Student: What surface does this minibinder cover on CtsR, the transcriptional regulator from Bacillota?

The target sequence is: MARISDAIEAFLKELIKESKNQTVEIQRNELAKYFECAPSQINYVLMTRFDYSRGYYIESQRGGGGYIKIRQLIFSENENLYYFLIKEIGNSITKSDANRRIESLRERGIISLRESKLMRAAVDDAAIISPLNIKDEIRANILKNMVATLLG

The 66-residue starting binder is: SNAEEQRFLYRFVEKIPKKSIRMLKAMSKVLLGLANQFLEDEPGNKRLKSTARKLERYIREAEAAQ

Predicted structure:
Amino acid sequence: MARISDAIEAFLKELIKESKNQTVEIQRNELAKYFECAPSQINYVLMTRFDYSRGYYIESQRGGGGYIKIRQLIFSENENLYYFLIKEIGNSITKSDANRRIESLRERGIISLRESKLMRAAVDDAAIISPLNIKDEIRANILKNMVATLLG
Amino acid sequence: SNAEEQRFLYRFVEKIPKKSIRMLKAMSKVLLGLANQFLEDEPGNKRLKSTARKLERYIREAEAAQ
């Protein structure tokens, strides 16, 4: 089970590595057929192993038989990382999602442990006091501002 | 189980798409990594060793054709 997910991840990464433009396009059902797994297993791998925080952009059509397009982001230019992080944060982000993004940056060595601790404190519910139900919007703005300062 | 996962390995090796050199190389590398993981647990397994050598050959042939 876990090894099949690892194999799917490794296969997609090898295809991306061998491509001219760091992109792979493949039909979801064909991929599931090759690995003899449910399409939901493929979706799980894409959601957990190939998100923006790991340096990938996924463009897919809805539906089980549609093409999946995965592009590896080239982080040799900080503007690409910054742009995709700002887009991924969006206009609203939960505390849980914000902390997951901050931890990913720390794990990748993009921010220090000390920076990650300060950022977590700044986006915590205790730091965001609002009489309106807009905490997630305020959190997104705070996180984007910190990202802009550190990476922009 | 380990035996079930090894049966998947052998089945995938038989199904490696050979029409595309890029697909052959990518799949062979992935399956070789899996075979080597099994060999860490069973270093004397002759079928795994033979499979690993076959996959190494596929990779060399794919690189020569590129």
């Amino acid at each position: 089970m876990a090894r099949i997910s690892d194999a799917i991840e490794a296969f997609l990464k090898e295809l991306i590595k061998e491509s001219k433009n760091q992109t792979v396009e493949i039909q979801r059902n064909e991929l599931a057929k090759y690995f003899e797994c449910a399409p939901s297993q493929i979706n799980y791998v894409l959601m957990t192993r190939f998100d923006y925080s790991r340096g990938y952009y996924i463009e897919s059509q809805r539906g089980g038989g549609g093409y999946i397009k995965i592009r590896q982001l080239i982080f040799s230019e900080n503007e690409n990382l910054y742009y995709f992080l700002i887009k991924e944060i969006g206009n609203s982000i939960t505390k849980s999602d914000a902390n997951r993004r901050i931890e990913s940056l720390r794990e990748r060595g993009i921010i220090s442990l000390r920076e990650s601790k300060l950022m977590r404190a700044a986006v915590d519910d205790a730091a965001i006091i609002s009489p309106l139900n807009i905490k997630d919007e305020i959190r997104a703005n705070i996180l984007k501002n910190m990202v802009a300062t550190l990476l922009g | 189980s380990n035996a079930e996962e090894q049966r998947f390995l052998y089945r995938f090796v038989e199904k490696i798409p050979k029409k595309s050199i890029r697909m052959l190389k990518a799949m062979s590398k992935v399956l070789l990594g899996l075979a080597n993981q099994f060999l860490e647990d069973e270093p004397g397994n002759k079928r795994l060793k033979s499979t690993a050598r076959k996959l190494e050959r596929y990779i060399r042939e794919a690189e020569a054709a590129q």

Tutor: Its first two helices cover a mostly helical patch. The target's I4, A7, A10, F11, L15, Y34 and F35 supply a hydrophobic surface, bordered by charged residues including R3, E14, E18 and E36. All structures and outcomes here are computed, not measured. Each candidate is compared with its parent, the best design up to that point.

Student: What does F8H do in binder helix 1?

Tutor: It is predicted to be neutral, so the parent stays. Histidine gives up phenylalanine's packing against target I4. Elsewhere, binder F12 gains a backbone hydrogen bond to target Y34, while binder M23 loses target L15.

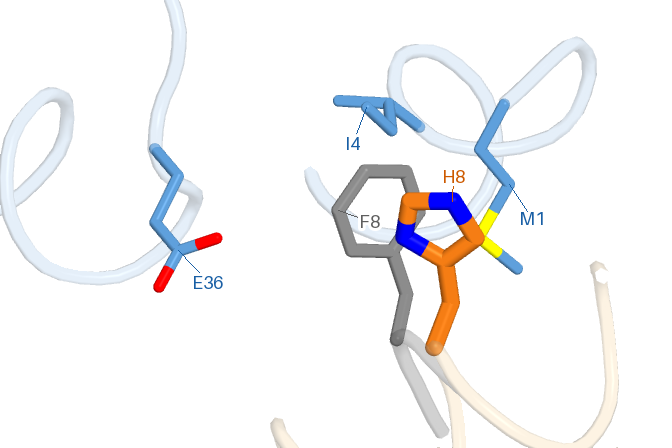
F8H is shown with target M1, I4 and E36, the old side chain in gray, the new in orange and target residues in blue. These views use one predicted model apiece and draw its polar contacts as dashes; the text goes by what most predictions agree on, which may be fewer bonds.

Student: And V30L, in helix 2?

Tutor: That scores far below the parent. Valine nestles against target A7, A10 and F11, whereas the leucine candidate cannot be placed reliably. The helices probably approach too closely here for a longer side chain.

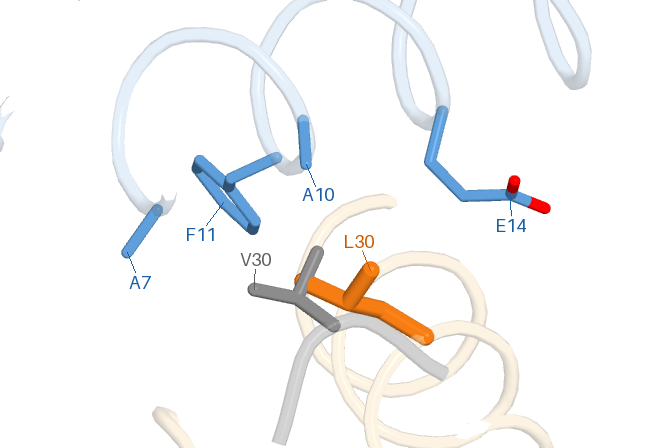
V30L is shown with target A7, A10, F11 and E14.

Student: How does M23I fare in the same helix?

Tutor: It is predicted to be beneficial and is carried forward. Methionine touches target F11, L15 and Y34, and isoleucine keeps the two aromatic partners. Its more rigid side chain may suit them, though the contacts alone don't explain the gain.

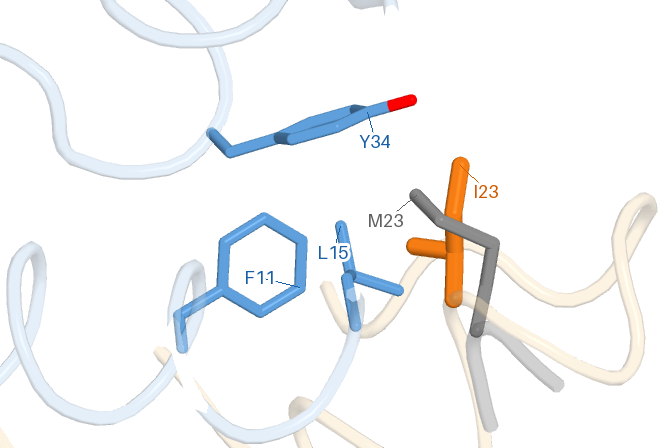
M23I appears with target F11, L15 and Y34.

Student: What about E5D+F12Y+Q66H, in helix 1 and at the C-terminus?

Tutor: The combination is predicted to be harmful. Binder position 5 trades a salt bridge with target R3 for contact with I4, and tyrosine loses phenylalanine's packing against target F35 and E36. Either loss could matter. Binder position 66 has no stable partner before or after.

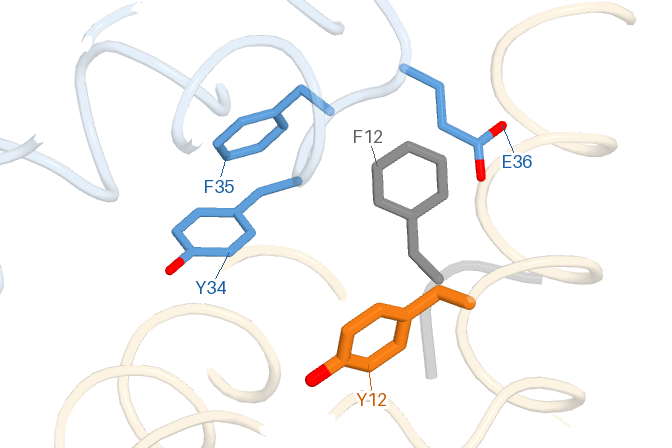
F12Y is drawn with target Y34, F35 and E36.

Student: And E5M+V30W+L34Y, across the first two helices?

Tutor: This is predicted to be strongly deleterious, with no dependable binding geometry. In the parent, E5 and L34 both meet target R3, and V30 lies against the target's alanines. Tryptophan plausibly overfills that spot, but its effect isn't isolated.

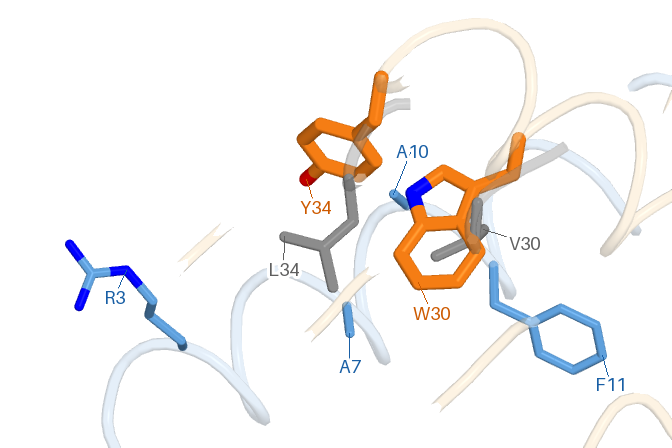
V30W+L34Y is shown with target R3, A7, A10 and F11.

Student: What happens with A26V in helix 2?

Tutor: It is expected to reduce affinity sharply. Alanine rests on target F11 and L15, and valine also reaches E14 and E18. More contact need not mean a better fit: the branched side chain may crowd the interface, and it favors helices less than alanine does.

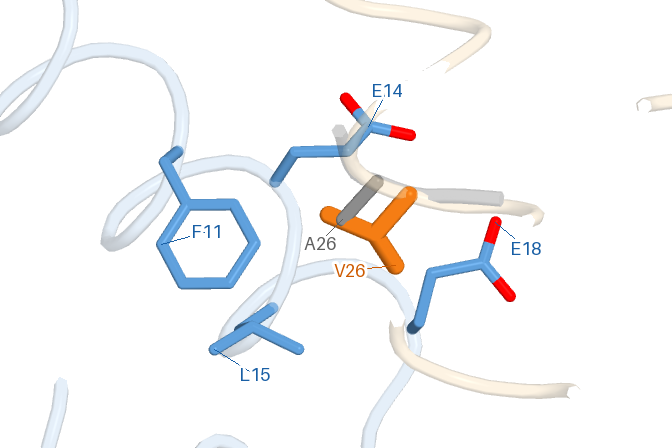
A26V appears with target F11, E14, L15 and E18.

Student: How about E5W+K15N+V30L?

Tutor: It scores below the parent, and the binder shifts. Tryptophan replaces the salt bridge to target R3 with packing on I4 and A7 and a hydrogen bond to A2's backbone. Asparagine loses lysine's bridge to target E36. Leucine keeps target A7 but exchanges A10 and F11 for F35, consistent with a poor fit in valine's place.

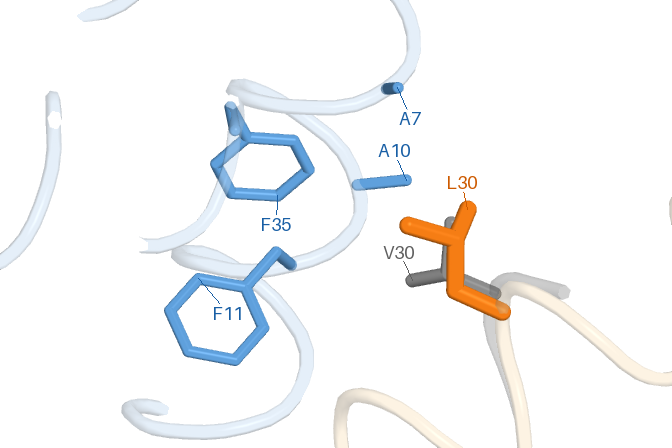
V30L is drawn with target A7, A10, F11 and F35.

Student: And P17W+A26L+M27Y?

Tutor: That is predicted to be very harmful, and the binder's placement becomes uncertain. The parent's P17, in helix 1, touches target Y34, while its A26 and M27 share target F11 and reach L15 and F35 respectively. Crowding at binder position 26 would echo A26V, although all three substitutions add bulk.

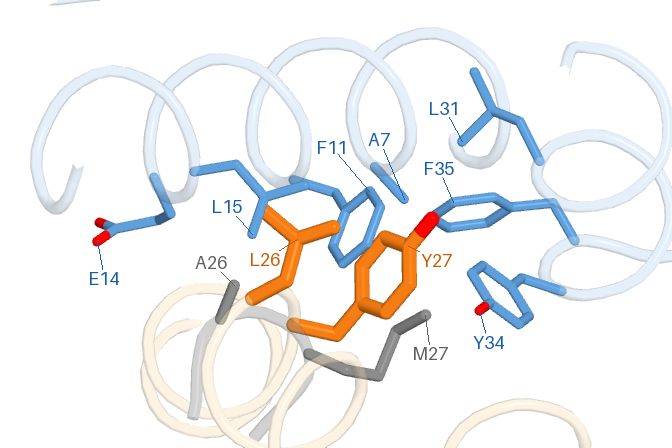
A26L+M27Y is laid onto the parent's pose, with target residues including F11, L15, Y34 and F35.

Student: What does K19Y do in the loop after helix 1?

Tutor: It is expected to enhance affinity, and this candidate becomes the parent. Lysine has no lasting contact, but tyrosine lies against target Y34, suggesting useful aromatic packing. Nearby contacts rearrange too: binder F8 gains target Y34 and F35, which binder P17 and F12 respectively release.

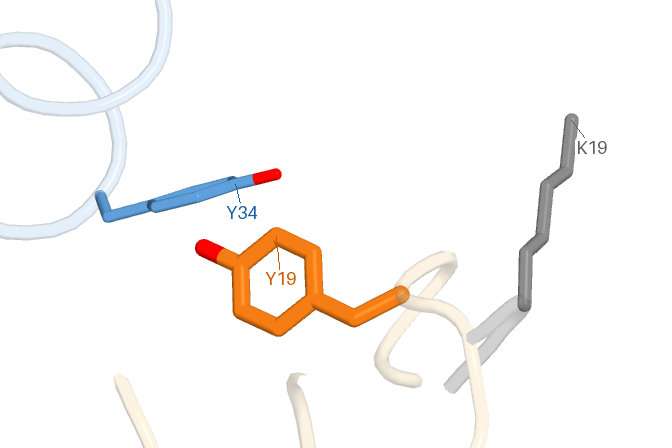
K19Y is shown with target Y34.

Student: What does F8H do on this parent?

Tutor: Here it is predicted to be helpful, and it is kept. Phenylalanine touches target I4, Y34, F35 and E36, and histidine holds none of them steadily, but binder F12 now settles against target F35 and E36. Perhaps the binder's two phenylalanines compete for that surface. A substitution's value can depend on its background.

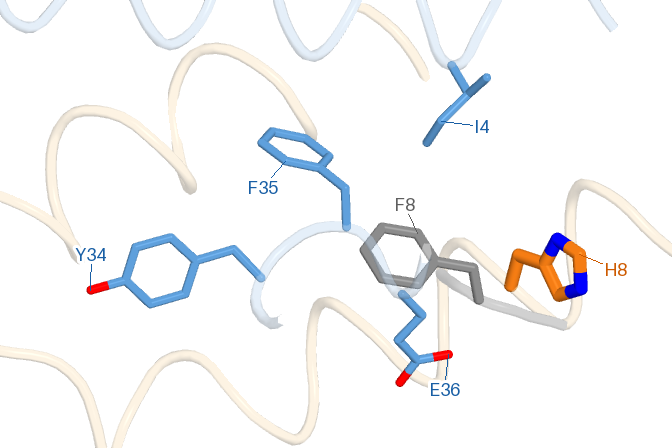
F8H appears with target I4, Y34, F35 and E36.

Student: And E5L, early in helix 1?

Tutor: It scores level with the parent and isn't adopted. Packing against target R3 replaces the salt bridge to it, while binder L34 loses touch with that arginine. The bridge seems dispensable.

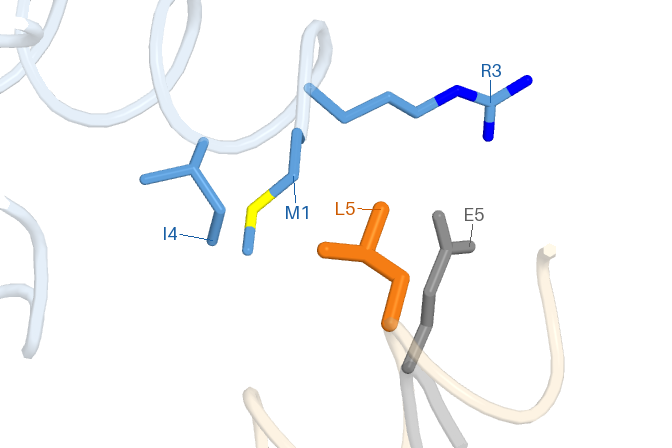
E5L is drawn with target M1, R3 and I4.

Student: What about E5W+A26W+M27L?

Tutor: This candidate scores far below the parent and has no trustworthy docked structure. It replaces the glutamate paired with target R3, the alanine facing target F11 and L15, and the methionine spanning target F11, Y34 and F35. Given A26V, tryptophan at binder position 26 is a likely contributor.

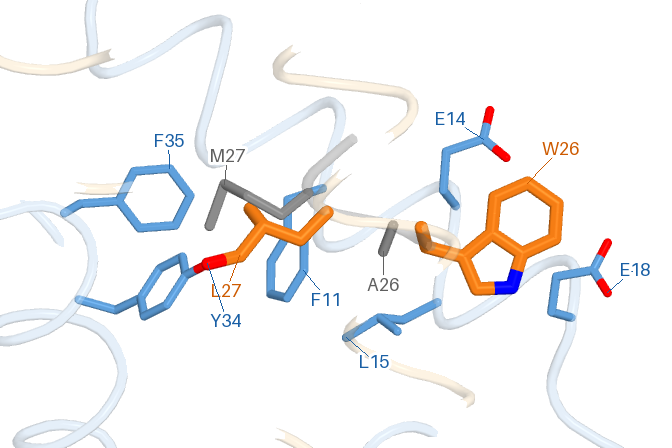
A26W+M27L is shown with target F11, E14, L15, E18, Y34 and F35.

Student: How does Y19D fare in the loop?

Tutor: It is predicted to be deleterious. Aspartate loses the packing against target Y34, and although binder P17 regains that contact, it apparently cannot make up for the aromatic ring.

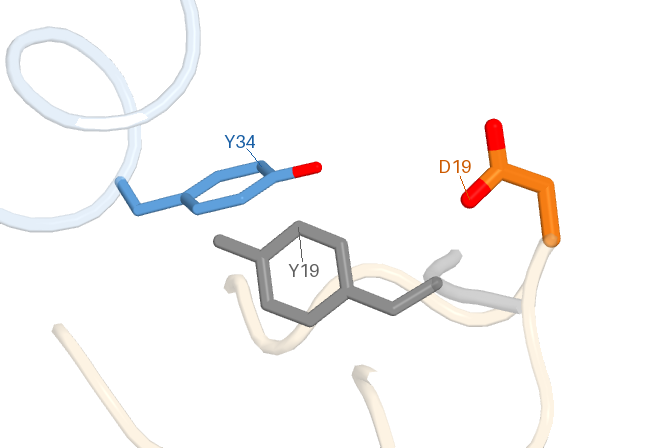
Y19D appears with target Y34.

Student: And R11D+F12I+F38V, spanning helices 1 and 2?

Tutor: Together they are predicted to be neutral, so the parent stands. Aspartate turns a salt bridge with target E36 into a like-charge encounter, isoleucine preserves packing on target F35 and E36, and valine only grazes target R3, where phenylalanine packs. New contacts from binder H8, including hydrogen bonds to the target backbone, may offset the losses.

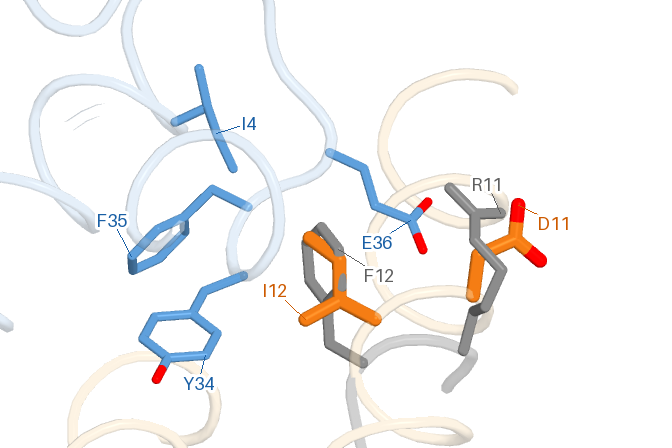
R11D+F12I is drawn with target I4, Y34, F35 and E36.

Student: What happens with K25W in helix 2?

Tutor: It is expected to reduce affinity greatly. Tryptophan lies against target E14 and E18, but the salt bridges from binder K25 and K29 to E18 disappear. Binder R22 picks one up, apparently too little compensation for putting a bulky ring against acidic residues.

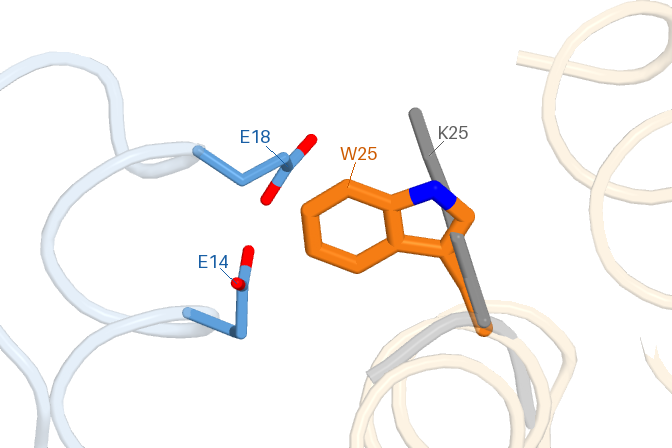
K25W is shown with target E14 and E18.

Student: And K15E, in helix 1?

Tutor: The charge reversal is predicted to be harmful. Lysine pairs with target E36, while glutamate finds no steady partner, so the lost attraction is the likely cost.

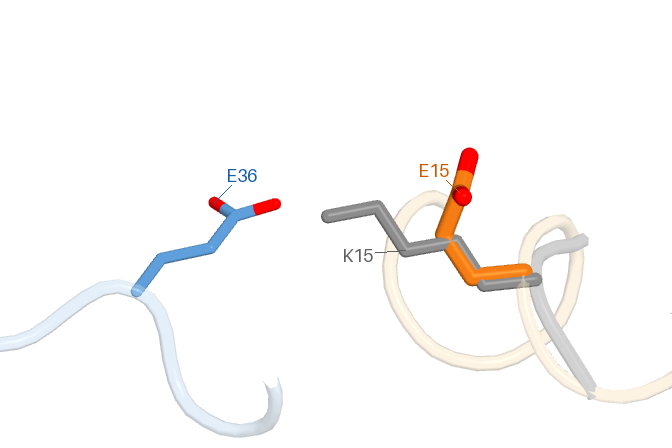
K15E appears with target E36.

Student: How about Y19F+V30M+L34W?

Tutor: It scores below the parent. Phenylalanine retains target Y34, methionine adds target F35 to valine's contacts, and tryptophan loses leucine's hold on target R3. Binder K29 also loses its bridge to target E14. Extra bulk in helix 2 may be responsible, but no substitution can be singled out.

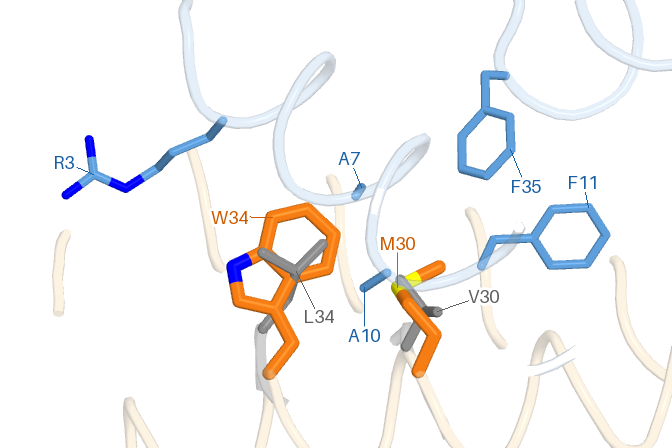
V30M+L34W is drawn with target R3, A7, A10, F11 and F35.

Student: And F12L+V30A+T51S, one in each helix?

Tutor: This is predicted to be beneficial, and all three are kept. Leucine maintains packing on target F35 and E36, alanine still meets target A7, A10 and F11, and binder position 51 remains without a stable contact. Binder H8 gains packing and hydrogen bonds, although the bridges from binder E5 to target R3 and binder K29 to target E18 are lost. Smaller side chains may let the helices seat better, but the credit belongs to the set.

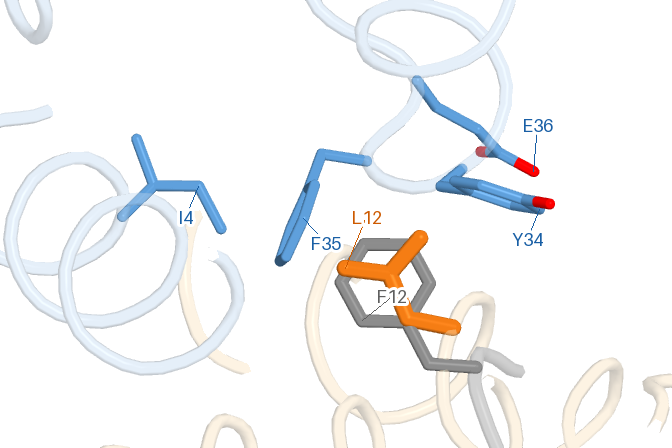
F12L is shown with target I4, Y34, F35 and E36.

Student: Which design is best overall?

Tutor: The one carrying F8H+F12L+K19Y+M23I+V30A+T51S, which scores far above the start and has a confidently predicted interface.

Its sequence is: SNAEEQRHLYRLVEKIPKYSIRILKAMSKALLGLANQFLEDEPGNKRLKSSARKLERYIREAEAAQ

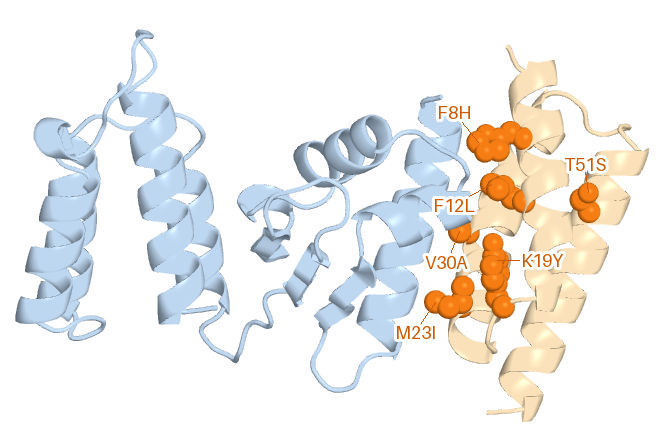
The final complex has the target in pale blue and the binder in pale orange, with side chains that differ from the start as orange spheres.

Student: So what does this target want from a binder?

Tutor: The predictions favor a close-fitting hydrophobic face on helix 2. Small side chains at binder positions 26 and 30, both alanine in the best design, flank target F11, while binder I23 and M27 reach the target's aromatic cluster. Tyrosine at loop position 19 covers target Y34. In helix 1, they favor a hydrophobic residue at position 12 against target F35 and E36, alongside histidine at 8, which can hydrogen bond to the backbone there.

Around that core, they favor lysines at binder positions 15 and 25, facing target E36 and E18, while position 5 appears more tolerant. They argue against adding bulk at binder positions 26 or 30, placing acidic residues at 15 or 19, and trading the charge at 25 for a large aromatic ring.